# Designing a minibinder for a Mesorhizobium GIY-YIG nuclease

The target is a GIY-YIG nuclease family protein from an unclassified Mesorhizobium, possibly a single domain of it.

Target sequence: MNSVFAKHASNVVELFHRLDDAIARGFLDKFPPEPGVYLFLEDGTPERIGRTNNLSQRLKNHLRQDHGSAAYAFKRARQKLGLKPTYRKGSGRKDLQKDPAFVEVFRAEIERLKTLSVKYVVVEDIAEQYLLEIYSAIEYGFALDEFGNH

The site combines a helical stretch at the target's N-terminus, around Phe5, with another from Ile126 to Glu139 and the loop that follows. All structures and outcomes here are computed rather than measured, so every effect on binding is a prediction.

Starting binder, 73 residues: QDTFEFRAPKNGITVIVELEGNKVSMRVRLPPDADPETRRLAKQIAERFKKLFKEVFGIDDFTVEYFSEDDSQ

This is the structural model for those sequences.
């Protein structure tokens, strides 16, 4: 197990270069139903990294108007309205989806995603997916809110 | 014991991962003047590593320590 982690960690730099050099696609293009890592770019500027077991399904889910599917657009809508994440039961994401003012900003963020570029790499190994996601966030130095976590 | 280091020149974060048996010891170096956003990113990185080790390697014994180089200025 220890040598397996070290092997995957040593591969991450090459994987990052493959992601960085990948052909940029439109967010509405077709994507393979394969595991991997994806990168969102606005006008060539990276803004979000993520991993998935199914690139096709995950990228479609980012465009759904549902907080469980479109976590990134939801996060951006919350940020634009100056709202903080909450961990209180019964007062959070589900409540925001019922607020008409929030819903309008959330819809607008989903429409913005449709204008972005997407790069991806197919990565079958889950450890390498995690490591590439982490490494890329560090290397790109996103605005820290764009790391792909909540 | 295996040791792995990630360096991020742009935000000054360095992540050192030490794996010994079923225990992960992670040290995260921040710049002395790290702003709140950089500190938040460092915590997100640590949580992602924890998730990786738990879900892929079955390791729950994970510790993280944050530190900065001397600020003797």

Every change is made in the binder. Each variant is built on the best design so far, called the baseline, and compared with it.

## The binder's helix near target Tyr130

What does V56M do? Its predicted effect is neutral, and the baseline stays. Late in the binder's helix, methionine meets the same target residues as valine: Ile126, Ala127 and Tyr130. Binder Phe57 gains contact with target His8, but the hydrogen bond from binder Glu55 to target Tyr130 disappears, along with some nearby packing. The longer side chain seems to fit without adding anything overall.

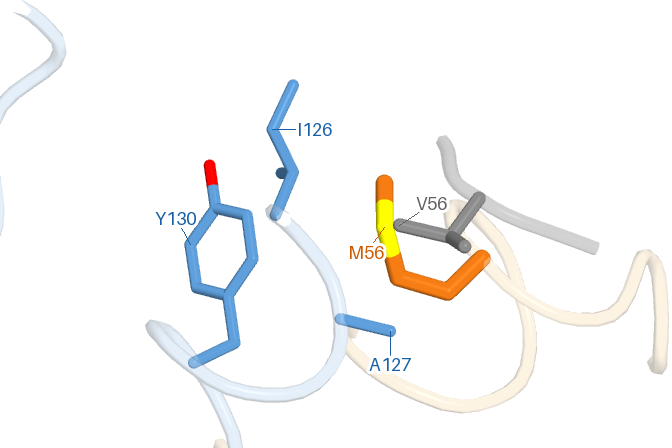
V56M beside target Ile126, Ala127 and Tyr130, with the old side chain gray, the new one orange and target residues blue. Throughout, dashed lines are the polar contacts of just the one model drawn; some don't hold up in repeat predictions, and the text doesn't count them.

How do F49Y and F57W fare together? The prediction is essentially unchanged, so neither is kept. Both helix positions remain aromatic. Binder Tyr49 adds target Leu131 to its contact with Ile134, while binder Trp57 adds target His8 to Met1, Val4, Phe5 and Ala127. Larger rings reach more surface here without improving the design.

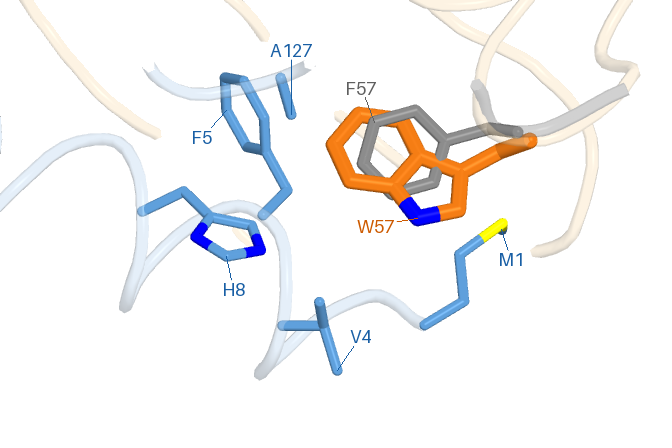
F57W with target Met1, Val4, Phe5, His8 and Ala127.

What happens with L52K? The predicted effect is negative, and the change is dropped. Binder Leu52 lies against target Ala127, Tyr130 and Leu131. With lysine, the binder cannot be placed reliably, so its new contacts are unknown. A likely cause is the cost of burying a charge in this hydrophobic patch.

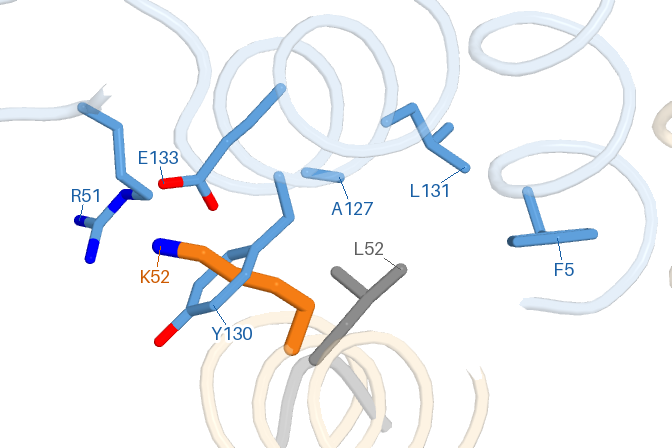
L52K laid onto the earlier design's pose, with target Phe5, Arg51, Ala127, Tyr130, Leu131 and Glu133.

## The binder's first loop and its helix

What comes of P9M with K10R? This pair has a neutral predicted effect and is set aside. In the binder's loop, Pro9 has no consistent partner, and methionine only grazes target Glu139. Where binder Lys10 brushes target Tyr140, arginine lies against Glu139 and Tyr140 and hydrogen-bonds to the Glu139 backbone. Such bonds at an interface's rim compete with water, which may explain the lack of benefit.

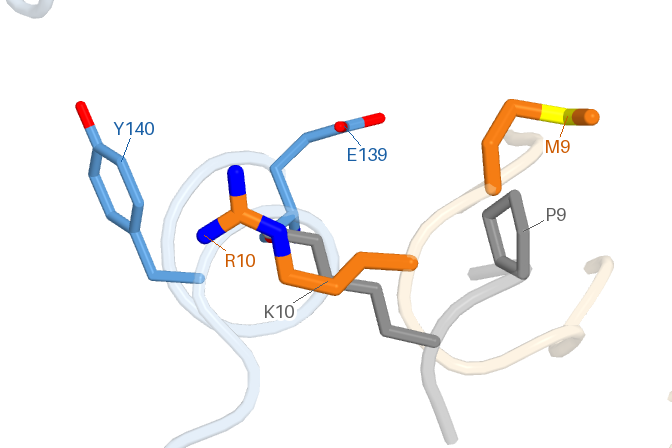
K10R and P9M near target Glu139 and Tyr140.

How does L52Q compare? Its predicted effect is negative, leaving the baseline in place. Leucine's fit against target Ala127, Tyr130 and Leu131 gives way to an uncertain binding arrangement. Glutamine is uncharged, so the trouble at this position seems to extend to polar side chains more generally.

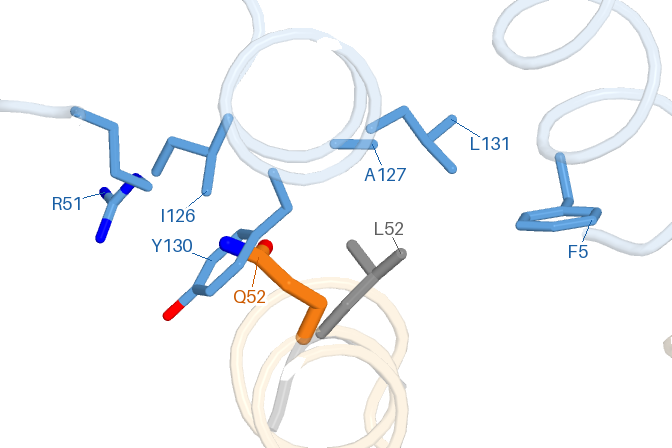
L52Q laid onto the earlier design's pose, with target Phe5, Arg51, Ile126, Ala127, Tyr130 and Leu131.

What about N11D plus R40A? They make no appreciable predicted difference and are not retained. Binder Asn11, in the loop, skims target Gly141, and aspartate loses even that. Helix position 40 has no lasting target contact as either arginine or alanine, so little of this interface is disturbed.

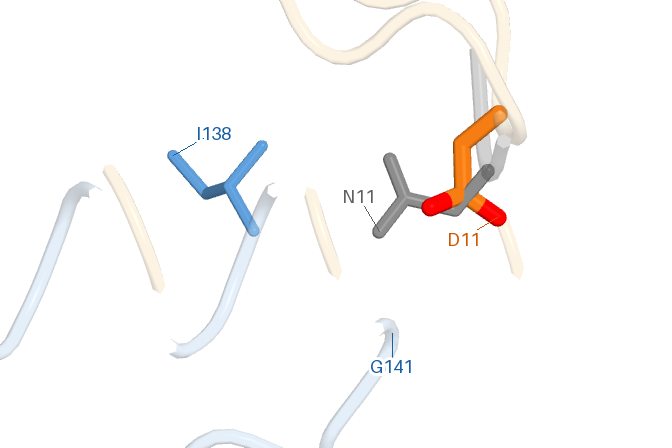
N11D near target Ile138 and Gly141.

## Along the binder's helix

What follows from E37D and F57Y? The predicted effect is positive, and both enter the baseline. Binder position 37 stays clear of the target. At 57, tyrosine keeps target Phe5, gives up Met1, Val4 and Ala127, and both touches and hydrogen-bonds to His8. Binder Ile59 also leaves target Met1. A ring with a hydroxyl plausibly suits the neighboring phenylalanine and histidine, although the paired changes prevent assigning credit.

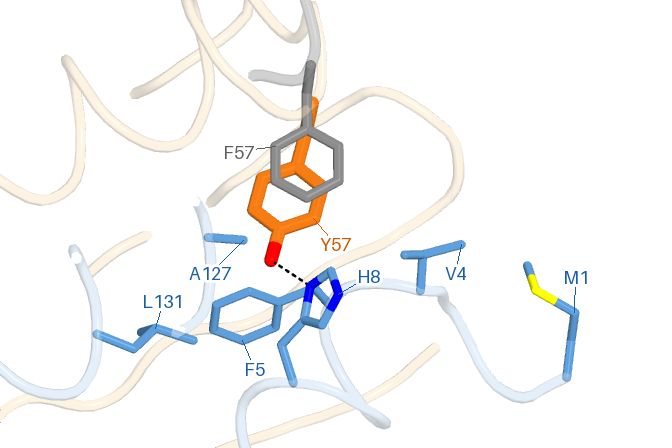
F57Y with target Met1, Val4, Phe5, His8, Ala127 and Leu131.

How does the design respond to R48K and L52I? With a neutral predicted effect, the baseline holds. Binder Arg48 forms a salt bridge with target Glu133 and a hydrogen bond to the Leu144 backbone. Lysine loses both, keeping target Ile134 and reaching Phe147. Binder Ile52 retains only target Tyr130, and binder Glu55 loses its bond to that residue. The contacts do not explain why these losses cost so little, though both changes preserve their side chain's character.

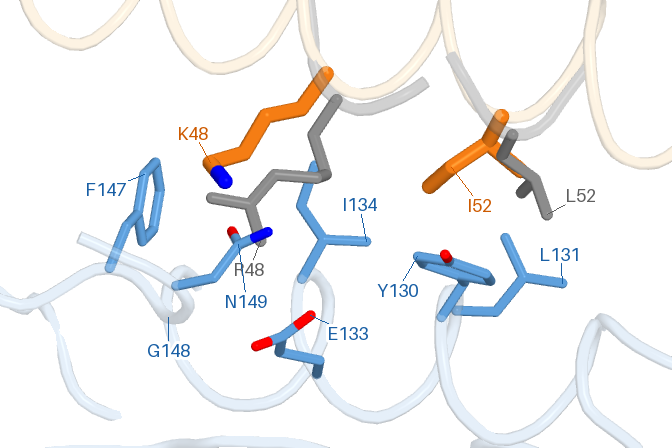
R48K and L52I with target Tyr130, Leu131, Glu133, Ile134, Phe147, Gly148 and Asn149.

What does I45A do? This single change has a positive predicted effect and is carried forward. Alanine, in the middle of the binder's helix, still touches target Ile138, as isoleucine did. Ile13 on the binder's second strand now reaches Ile138 too. The smaller side chain may let that target residue settle more deeply between helix and strand.

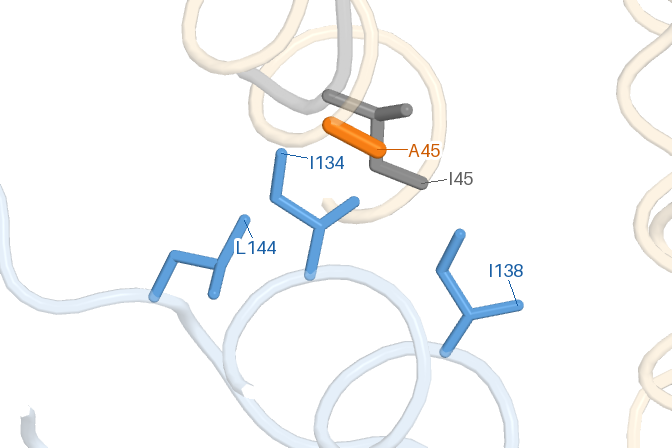
I45A with target Ile134, Ile138 and Leu144.

How do V17Y and L41F perform? Their predicted effect is negative, so both are discarded. On the binder's second strand, Val17 touches target Phe5, whereas tyrosine finds no stable partner. In the helix, Phe41 keeps target Ile138 but trades Gly141 for Leu144. Target Ile138 also loses its contact with binder Ile13 and its backbone hydrogen bond with binder Asn11. Either ring might be too bulky for its place.

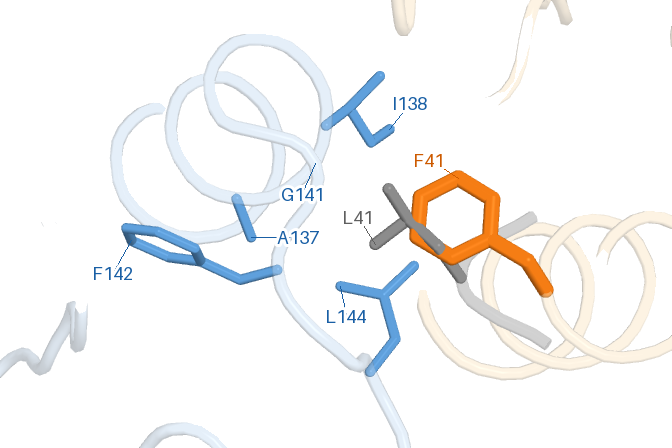
L41F with target Ala137, Ile138, Gly141, Phe142 and Leu144.

## Contacts with the target's N-terminus, Tyr130 and loop

What is the result of D2V with K51E? The predicted effect is positive, making this variant the baseline. On the binder's first strand, Asp2 hydrogen-bonds to target Ser3, while valine instead rests against Asn2 and Ala6. Binder Glu51 keeps lysine's contact with target Tyr130 and adds a hydrogen bond to it, as binder Glu55 loses its own. Binder Phe6 shifts from target Ala9 and Val12 to Ile138. Nonpolar contact at 2 or a well-placed acceptor at 51 could account for the gain.

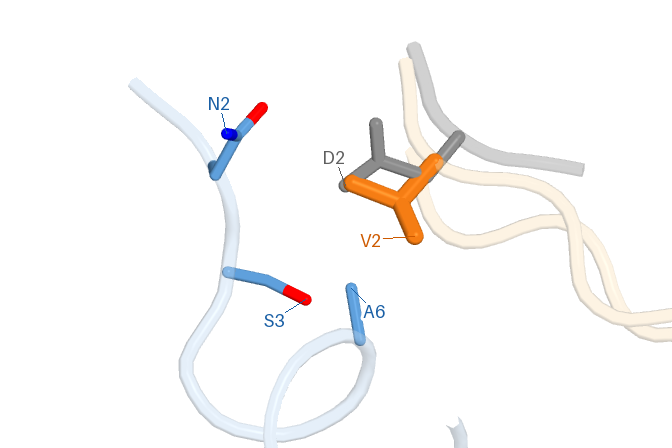
D2V with target Asn2, Ser3 and Ala6.

And L41M together with V56L? The predicted effect is strongly negative, and neither is kept. Binder Leu41 nestles among target Ala137, Ile138, Gly141 and Phe142, but methionine retains only Ile138 and Gly141. Binder Leu56 adds target Ile126 to Ala127 and Tyr130. Among other shifts, binder Glu51 loses its bond to target Tyr130, and binder Val17 leaves target Phe5. Methionine at 56 was tolerated earlier, which casts some suspicion on position 41 without isolating it.

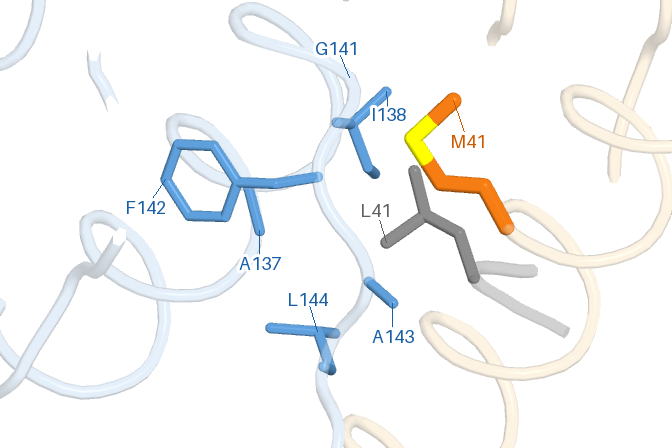
L41M with target Ala137, Ile138, Gly141, Phe142, Ala143 and Leu144.

Where do Q44S and S68E lead? To a positive predicted effect, and both join the baseline. In the binder's helix, serine preserves glutamine's contact with target Leu144 and the hydrogen bond to its backbone. Binder Leu41 gains target Ala143, while loop position 68 remains off the interface. The shorter serine may draw the target's loop closer, but its contribution is not tested alone.

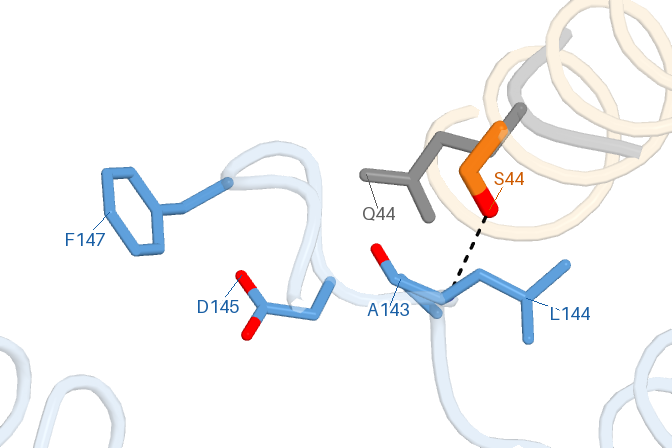
Q44S with target Ala143, Leu144, Asp145 and Phe147.

What happens with L52E? Its predicted effect is strongly negative, so leucine stays. Glutamate still reaches target Tyr130 and Leu131 but loses Ala127. Further along the helix, binder Leu41 loses target Ala137 and Ala143. Given the results with lysine and glutamine, and the tolerated variant containing isoleucine, this patch appears to need a hydrophobic partner.

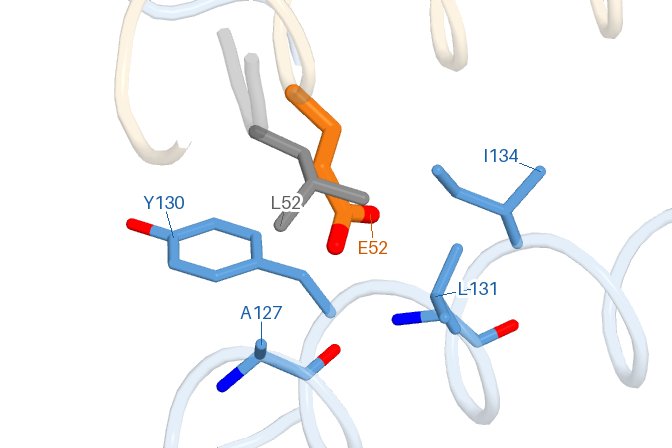
L52E with target Ala127, Tyr130, Leu131 and Ile134.

## Around the binder's strands

How do A8N and A46V compare with the baseline? The predicted effect is neutral, and both are left out. On the binder's first strand, Asn8 keeps alanine's contact with target Ile138 and adds backbone hydrogen bonds to Ile138 and Glu139. However, binder Asn11 loses its bond to Ile138, so the exchange may cancel out. Helix position 46 has no regular target contact in either form.

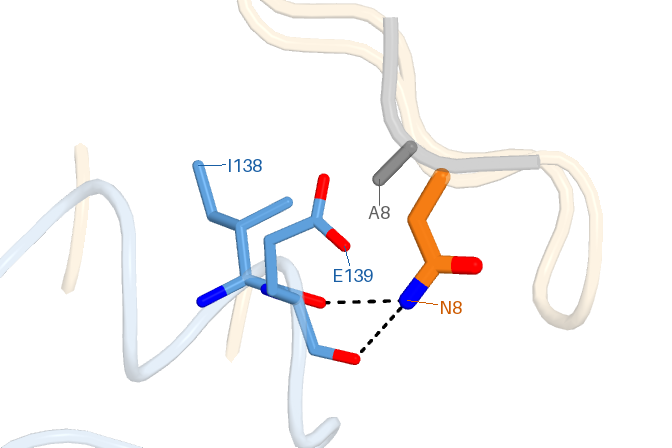
A8N with target Ile138 and Glu139.

What do Q1S and L19V bring? There is no appreciable predicted effect, and the baseline stands. At the binder's tip, serine just grazes target Asn2, where glutamine had no lasting contact. On the second strand, binder Val19 meets target Asn2 and Phe5 as leucine does.

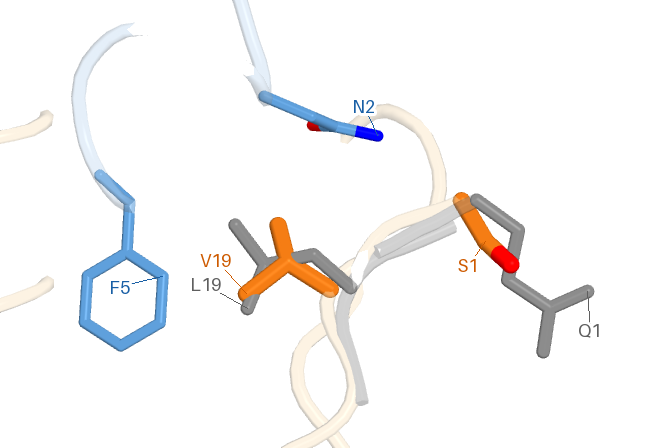
L19V and Q1S with target Asn2 and Phe5.

What does L19V do alone? Again the predicted effect is neutral, and leucine is retained. Contacts with target Asn2 and Phe5 persist, suggesting that either aliphatic side chain covers this spot adequately.

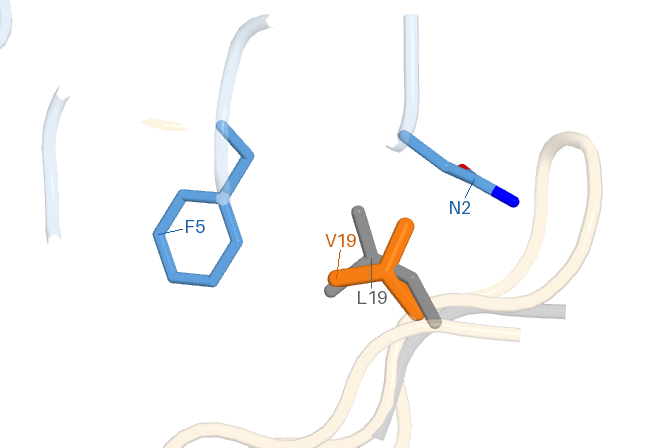
L19V with target Asn2 and Phe5.

## The complete interface

The best design overall carries D2V, E37D, Q44S, I45A, K51E, F57Y and S68E. It is predicted to be far better than the start, and its interface is modeled with confidence, although Val2's target contacts do not persist in that model.

Final binder: QVTFEFRAPKNGITVIVELEGNKVSMRVRLPPDADPDTRRLAKSAAERFKELFKEVYGIDDFTVEYFEEDDSQ

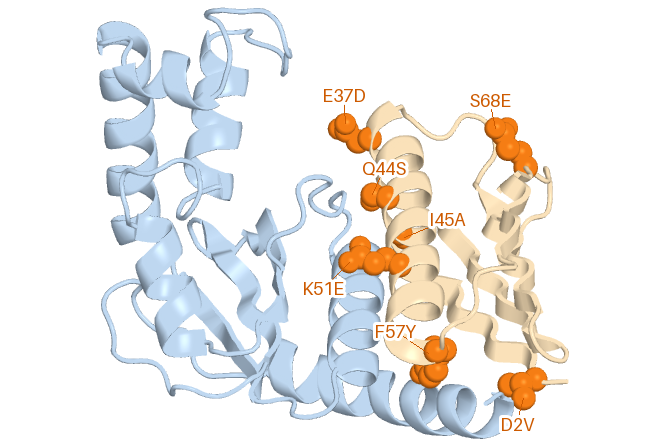
The final complex, with the target pale blue, the binder pale orange and side chains that differ from the start as orange spheres.

What does this target want from a binder? The predictions favor a hydrophobic core. Binder Leu52 covers target Ala127, Tyr130 and Leu131, flanked by Phe49 and Val56, while binder Phe4, Val17, Leu19 and Phe53 surround target Phe5. At target Ile138, they favor a small residue at binder position 45, with leucine at 41 reaching the adjoining loop.

Around that core, the favored design pairs binder Tyr57 with target His8, Glu51 with target Tyr130, and Ser44 with the target's Leu144 backbone, though each arrived alongside another change. Binder Arg48 bridges to target Glu133, but a variant with lysine there fares similarly.

Above all, the predictions argue against polar or charged residues at binder position 52. They also suggest caution with the paired substitutions V17Y with L41F and L41M with V56L, and show little reward for simply adding contacts at the rim.